Mutating an antibody Fv against a Rhabditida dehydrogenase

The target was the D-isomer specific 2-hydroxyacid dehydrogenase, catalytic domain protein, from Rhabditida.

Target sequence: MMRIFATSSVHRLFTSSGNYDLTMKIGKVLIADDIEKECVDLLHSNGIEVTVKTRQSKDELKVSLADHDAVIVRSATKITSELIGAGAAGRLKLIGRAGTGVDNIDVEAATANRVLVMNTPR

Starting Fv: VH: QVQLVQSGSELKKPGASVRISCKASGYAIDEYALNWVRQAPGQGLEWMGWIRGNIDDPTYAQAFTGRFVFSLDTSVNTAYLQINSLEAGDTAVYYCARIDPSGSLALGYWGQGTLVTVSS VL: QSALTQPPSASGSPGQSVTISCTGTSSDVGSGFDLSWYQQHPGSAPKLIIYEASKRPSGVPDRFSGSKSGNTASLTVSGLQAEDEADYYCSSFDKNFKRVFGGGTKLTVL

Backbone model:
């Protein structure tokens, strides 16, 4: 498994947001909302397996979240406590919001399930 | 091929401690939540909790807070269940288990079980 | 204490169909999407036979079927065979997304 260099940029966000495990292994990433191609290309260039599945039903998203280390959303996908629980029952470790807000993510549920939440520039 | 292979049976006296191992092959133990399930003789399955490798803070079902300790050792790709201050009621088979993503959120991979007998 | 209720036993003759129920509250059974069934023979680990209330993993015979209506899931074993004699457990997540198992059903083939 290759270590994720994209987490170097995310590492800066991690250290600014708390004392989380910096050895987190991110090899599989789900893109759940439309994002810029440059983001997908950057993830690929760092050897990350990227799955792009937008507009999934809640049940489809549960399965997707359980089988990826991280998910990237914008505002369209709501990450509820149920979805976070499903992801945590599998391999989900990180929820990234491409944008400044996190109002579509249940941060309390993520904390309770040991899933890190962060926003990302653009 | 994902496999979970557990340590052998244990015979212990009340008050002792025991540590059960669950060695993974076919994946890195810290990739997926690793579940522990108890089955007392003649009884049903009971979820004890799970441990995730990205955080050294396992989750326990309410009945298993206290004397039960989950841990991981990624250097030997092994999960551990330690039971302290053993009681006769701890006599059971203990299973480790993990999801198989092809079976959604269900526990598709199971260890063979470890019998712990607590007898005076 | 299990929040999923199963009958403690069920029985049938070879070739018949037997249905095992699994009933919970709406918070414990949820959408049924997280509902699974396990078969356990004596001395063996549980084996997943139904996931998502009605789907079979590869290698599980199609005489095992599952369904859900309201807060009750059902496992049906049709064309009952001697090797189907086992304990059967349903499982789901509770409202705090922690796993729960039913109390189990001992299926006897007469």
């Amino acid at each position: 498994m290759m270590r994720i260099f994209a987490t170097s940029s995310v590492h800066r966000l991690f250290t600014s947001s708390g004392n989380y495990d910096l050895t987190m292994k991110i090899g599989k990433v789900l893109i759940a909302d439309d994002i810029e191609k440059e983001c997908v290309d950057l993830l690929h260039s760092n050897g990350i397996e990227v799955t792009v599945k937008t507009r999934q039903s809640k049940d489809e998203l549960k399965v997707s979240l359980a089988d990826h280390d991280a998910v990237i959303v914008r505002s369209a996908t709501k990450i509820t406590s149920e979805l976070i629980g499903a992801g945590a029952a599998g391999r989900l470790k990180l929820i990234g919001r491409a944008g400044t807000g996190v109002d579509n993510i249940d941060v309390e549920a993520a904390t309770a399930n040991r899933v890190l939440v962060m926003n990302t520039p653009r | 091929q994902v496999q979970l292979v557990q340590s052998g049976s244990e015979l212990k006296k009340p008050g002792a401690s025991v540590r059960i191992s669950c060695k993974a092959s076919g994946y890195a133990i810290d990739e997926y939540a690793l579940n522990w399930v108890r089955q007392a003789p003649g009884q049903g399955l009971e979820w004890m909790g799970w441990i995730r490798g990205n955080i050294d803070d396992p989750t326990y079902a309410q009945a298993f807070t206290g004397r039960f300790v989950f841990s991981l050792d990624t250097s030997v790709n092994t999960a551990y269940l330690q039971i302290n201050s053993l009681e006769a009621g701890d006599t059971a088979v203990y299973y480790c288990a993990r999801i198989d993503p092809s079976g959604s959120l269900a526990l598709g991979y199971w260890g063979q079980g470890t019998l712990v007998t607590v007898s005076s | 204490q299990s929040a999923l209720t199963q009958p403690p036993s069920a029985s049938g003759s070879p070739g018949q169909s037997v249905t095992i129920s699994c009933t919970g509250t709406s918070s414990d059974v949820g959408s049924g999407f997280d509902l699974s069934w396990y078969q356990q023979h004596p001395g063996s680990a549980p084996k997943l036979i139904i996931y998502e209330a009605s789907k079979r993993p590869s290698g599980v015979p199609d005489r095992f079927s599952g369904s859900k209506s309201g807060n009750t899931a059902s496992l049906t074993v049709s064309g009952l065979q001697a090797e189907d004699e086992a304990d059967y457990y349903c499982s789901s997540f509770d409202k705090n997304f922690k796993r729960v198992f039913g109390g189990g059903t001992k299926l006897t083939v007469l």

Every structure and outcome described here was computed, and none was measured.

1. The first mutant combined H:A28→D and L:F33→V (H: and L: mark the heavy and light chains, target residues have no prefix, and each chain is numbered sequentially). H:A28 in CDR-H1 had no stable contact, while L:F33 in CDR-L1 lay against D59, K62 and V63. Predicted affinity increased, and this mutant became the reference. H:D28 formed a salt bridge with K25, L:V33 retained D59 and V63, and L:S31 gained hydrogen bonds to D59 and K62. The added charge, the room left by the smaller side chain, or both may have helped.

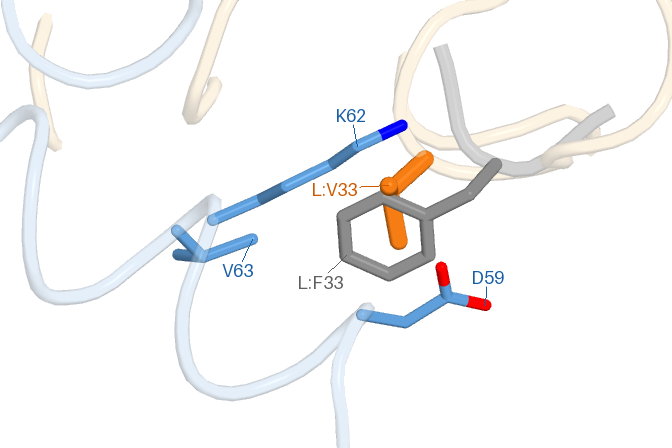
L:F33→V beside D59, K62 and V63, with the old side chain gray, the new one orange and target residues blue. The close-ups each come from a single predicted structure, whose polar contacts are dashed; the text goes by what most predictions agree on, which may be fewer bonds.

2. H:I55→Q replaced a CDR-H2 residue touching Y20 and R114, and L:F97→M replaced a CDR-L3 ring resting on E82, G85 and A86. Computed binding was essentially unchanged, and the reference was kept. The glutamine made no lasting contact, whereas the methionine kept the ring's partners and added K62. A loss and a gain may have cancelled.

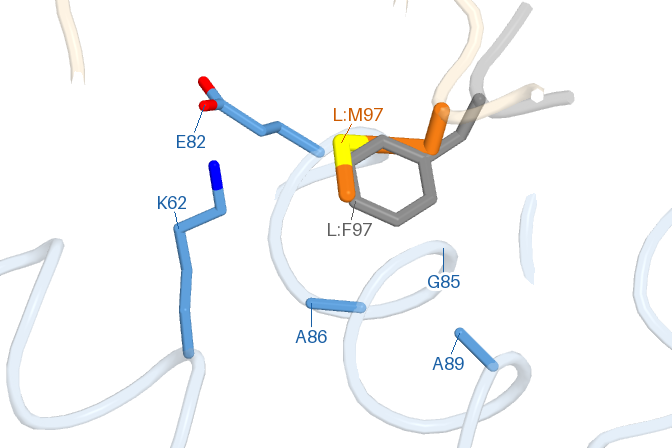
L:F97→M with K62, E82, G85, A86 and A89.

3. L:F97→H and L:R99→W changed the same ring and a nearby arginine that grazed A89. The mutant ranked far lower than the reference. The Fv shifted on the target, L:H97 hydrogen-bonded to S81 and N113, and L:W99 found no steady partner. H:Y32 lost R91, suggesting that the new polar contacts came at the expense of the heavy chain's fit.

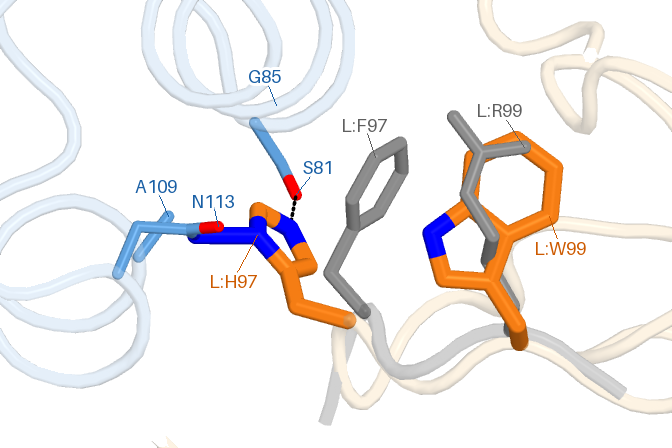
L:F97→H and L:R99→W with S81, G85, A109 and N113, the old binder superimposed on the new pose.

4. H:N54→D altered a CDR-H2 residue that brushed D21, M24 and K93, while L:V33→L enlarged the side chain against D59 and V63. The modelled interaction got much weaker. H:D54 had no persistent contact, L:L33 kept only D59, and L:S31 lost its bond to D59. An acid near D21 may have been repelled, and leucine may have fitted poorly.

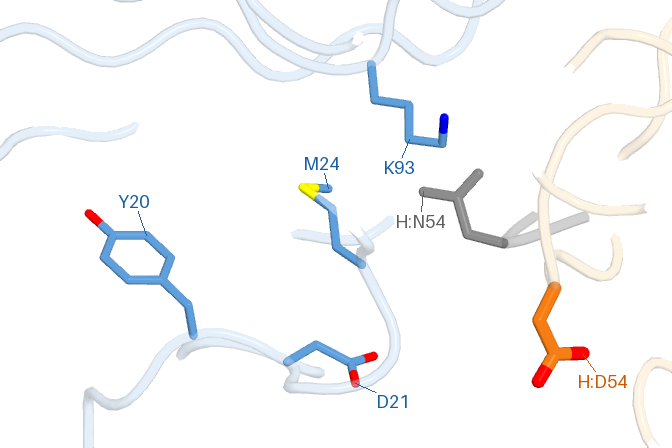
H:N54→D near Y20, D21, M24 and K93.

5. H:E31→D and H:Y32→N shortened adjacent CDR-H1 residues. The glutamate had a backbone hydrogen bond to K93; the tyrosine lay over G90 and R91 and hydrogen-bonded to the latter. Computed binding went down sharply. H:D31 kept the backbone bond and gained salt bridges with K25 and R91, but H:N32 touched only G90. The extra charge pairs apparently could not replace the tyrosine.

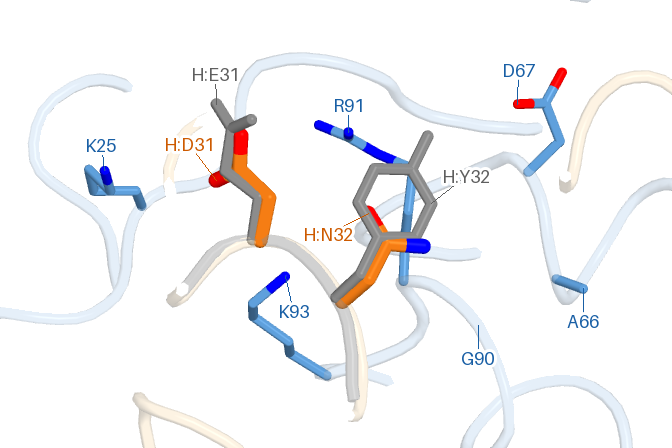
H:E31→D and H:Y32→N with K25, D67, G90, R91 and K93.

6. H:D56→K in CDR-H2 and L:F93→R in CDR-L3 changed residues with no steady contact in the reference. The pair underperformed in silico. H:K56 stayed free, L:R93 only skimmed A89, and contacts elsewhere with K62, V63 and A86 disappeared. Added positive charge may have suited this lysine- and arginine-rich site poorly.

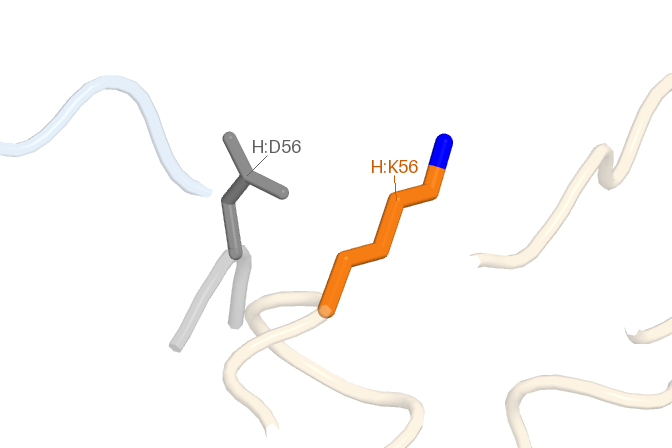
H:D56→K, with the old binder overlaid on the new pose and no target residue near enough to draw.

7. H:T59→D changed a CDR-H2 residue without a regular partner, and H:L105→Y changed a CDR-H3 residue resting on A86. Predicted affinity decreased greatly. The aspartate remained unengaged, while the tyrosine spread across K62, A66, A86 and A89. L:S31 lost K62 and L:V33 lost V63, so the larger ring may have crowded the light chain.

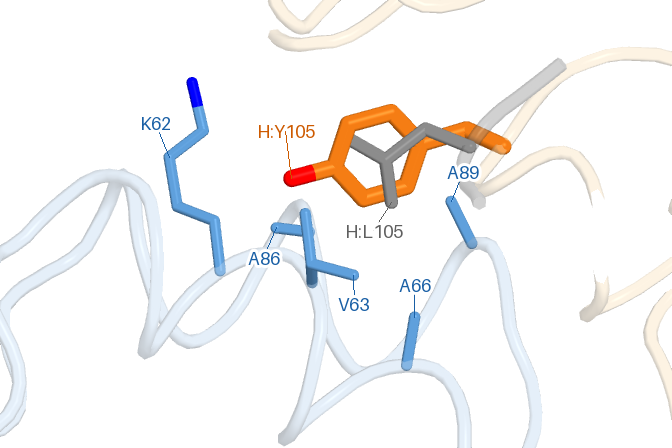
H:L105→Y among K62, V63, A66, A86 and A89.

8. L:V33→H and L:F97→D replaced the valine against D59 and V63 and the ring against E82, G85 and A86. This mutant ranked far lower. Its position on the target could not be predicted reliably, so no contacts were available to explain the result. Repulsion between L:D97 and E82 was one possibility.

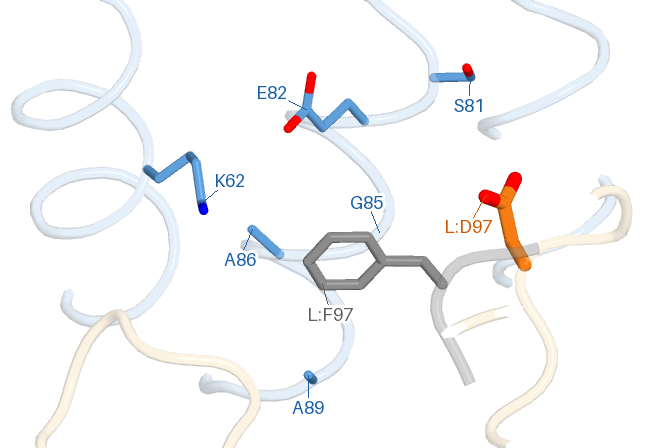
L:F97→D with K62, S81, E82, G85, A86 and A89.

9. H:I99→E put a charge where CDR-H3 touched G90, and L:S31→F removed the serine bonded to D59 and K62. Computed binding went down steeply. Again no dependable arrangement of the complex emerged. Burying an acid or replacing a small polar group with a ring could each have been costly.

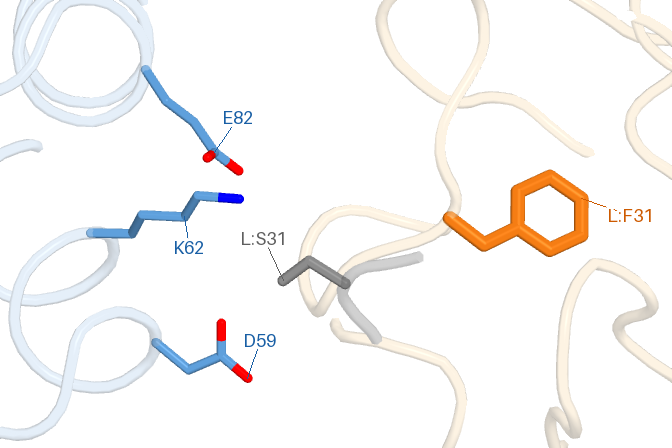
L:S31→F beside D59, K62 and E82, with the mutant placed on the earlier design's pose.

10. H:Y32→F removed the hydroxyl from the ring over G90 and R91, while H:L105→F enlarged the residue on A86. The mutant underperformed by a wide margin in silico. H:F32 kept its packing but lost the hydrogen bond to R91, and H:F105 reached K62, V63, A66 and A86. The same light-chain contacts vanished as with H:Y105, again suggesting crowding, although the missing hydroxyl may also have mattered.

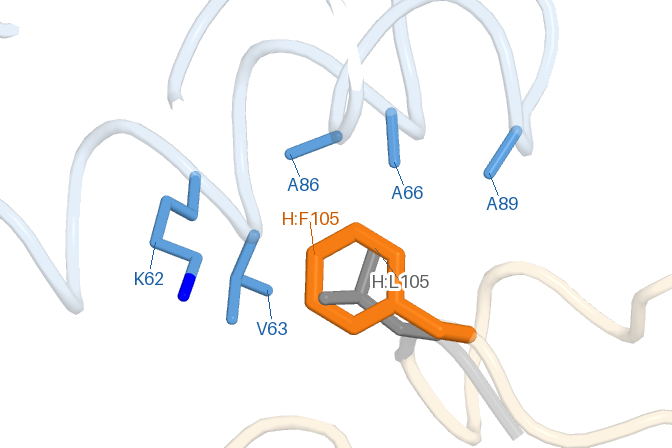
H:L105→F among K62, V63, A66, A86 and A89.

11. H:G103→Y changed a CDR-H3 glycine with no stable contact, and L:F97→Y added a hydroxyl to the ring on E82, G85 and A86. The modelled interaction got stronger, making this the new reference. L:Y97 kept those partners and added K62, although L:V33 lost V63. H:Y103 did not engage the target steadily. The longer reach of L:Y97 offered a plausible reason, but an indirect effect of H:Y103 on its loop could not be excluded.

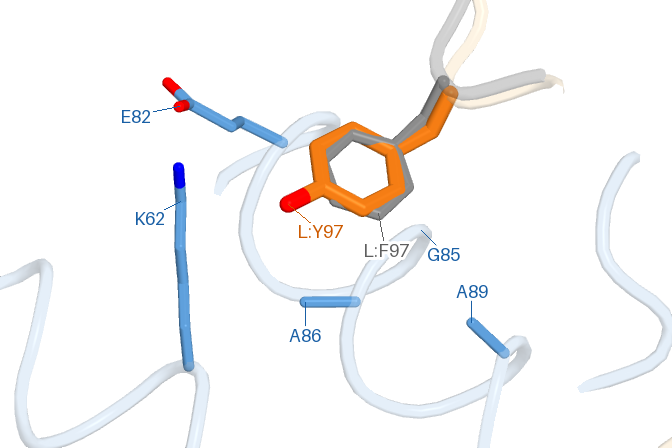
L:F97→Y with K62, E82, G85, A86 and A89.

12. H:D57→N and L:D34→T neutralized acids salt-bridged to R114 and K62, respectively; L:D34 also sat near the like-charged E82. The mutant ranked about level with the new reference and was not adopted. H:N57 made a backbone hydrogen bond with R114, L:T34 had no lasting contact, and L:Y97 hydrogen-bonded to K62. These bonds and reduced repulsion perhaps offset the lost bridges.

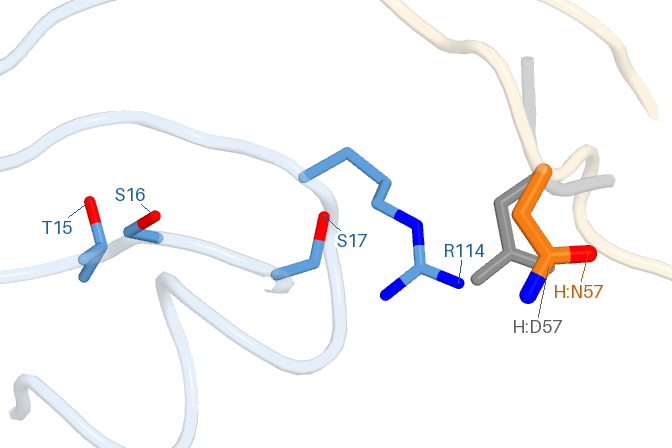
H:D57→N near T15, S16, S17 and R114.

13. H:D30→Q removed a CDR-H1 acid paired with K25, and H:S104→V replaced a CDR-H3 serine that scarcely reached V63. Predicted affinity decreased. The valine settled against V63, but the glutamine only brushed K25 and K93. H:Y32 and H:P101 lost D67, and H:A33 lost its backbone bond to G90. The salt bridge may have helped seat CDR-H1.

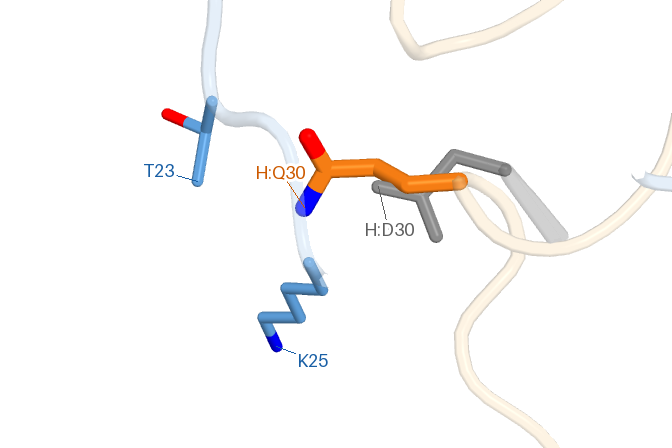
H:D30→Q beside T23 and K25.

14. H:S104→T and L:V33→I each added a carbon, to the serine grazing V63 and to the valine now lying on D59 and K62. The pair ranked lower than the reference. Both new residues packed against V63, and L:I33 kept the valine's partners, but L:S31 lost its bond to K62. Even modest extra bulk may have disturbed that bond.

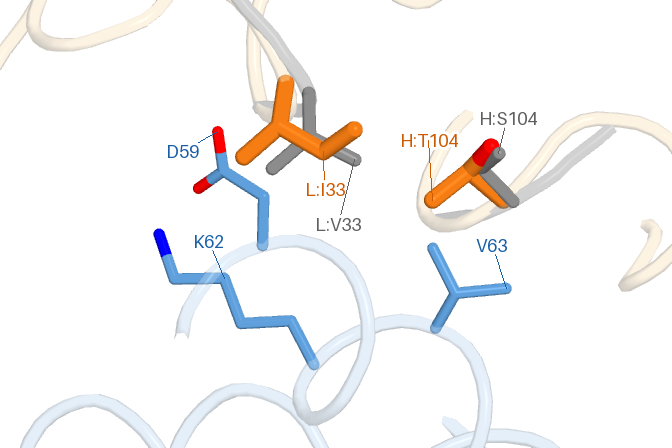
L:V33→I and H:S104→T with D59, K62 and V63.

15. L:V33→L enlarged the valine on D59 and K62, while L:Y97→F reverted the tyrosine covering K62, E82, G85 and A86. Computed binding went down. Neither new residue contacted K62, and L:S31 lost its bonds to both D59 and K62. A looser hold on this helix was the likely cause, though the two mutations' shares could not be separated.

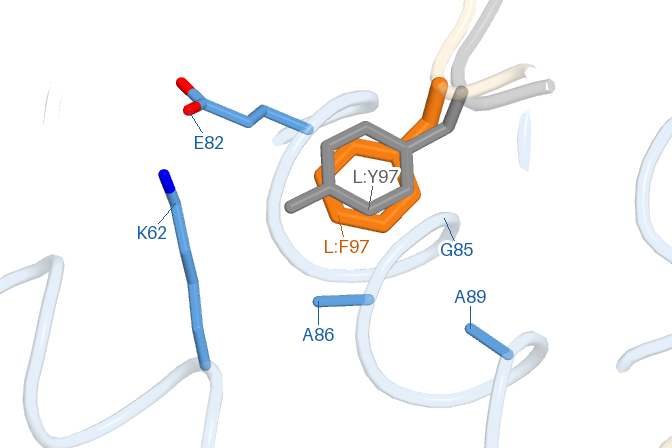
L:Y97→F with K62, E82, G85, A86 and A89.

The best design overall was mutant 11, carrying H:A28→D, H:G103→Y, L:F33→V and L:F97→Y. It ranked far higher than the starting Fv, and its interface was predicted with confidence.

Final Fv: VH: QVQLVQSGSELKKPGASVRISCKASGYDIDEYALNWVRQAPGQGLEWMGWIRGNIDDPTYAQAFTGRFVFSLDTSVNTAYLQINSLEAGDTAVYYCARIDPSYSLALGYWGQGTLVTVSS VL: QSALTQPPSASGSPGQSVTISCTGTSSDVGSGVDLSWYQQHPGSAPKLIIYEASKRPSGVPDRFSGSKSGNTASLTVSGLQAEDEADYYCSSFDKNYKRVFGGGTKLTVL

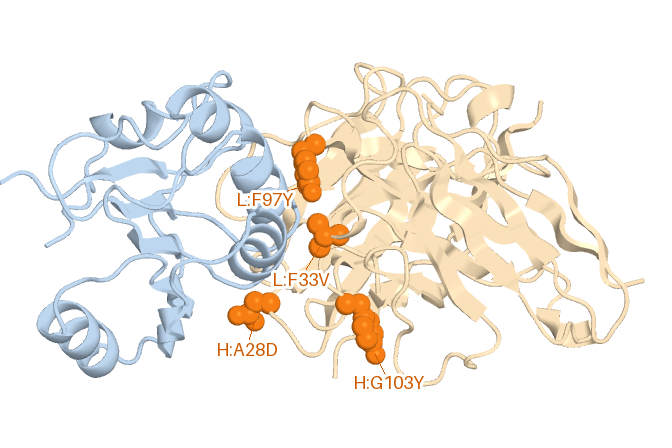
The final complex, with the target pale blue, the binder pale orange and side chains that differ from the start as orange spheres.

Because the mutations came in pairs, preferences at single positions remained inferences. On the heavy chain, the predictions favored acids at H:28 and H:30 facing K25, and tyrosine at H:32 to cover G90 and R91 while hydrogen-bonding to D67 and R91. H:A33, H:W50, H:R52 and H:I99 also held the stretch from A88 to L92, neutral H:N54 lay against K93, and leucine suited H:105 beside A86. On the light chain, they favored a small hydrogen-bonding residue at L:31 and a compact valine at L:33 against D59 and K62, with tyrosine at L:97 spanning K62, E82, G85 and A86. The salt bridges of H:D57 and L:D34 could be given up together at little predicted cost.

The predictions disfavored mutants with rings at H:105, extra bulk at H:104 or L:33, histidine or aspartate at L:97, acids at H:54 or H:99, or positive charges at H:56 and L:93. Broader contact by one side chain was no assurance of better predicted binding, particularly when hydrogen bonds from L:S31 or H:Y32 were lost.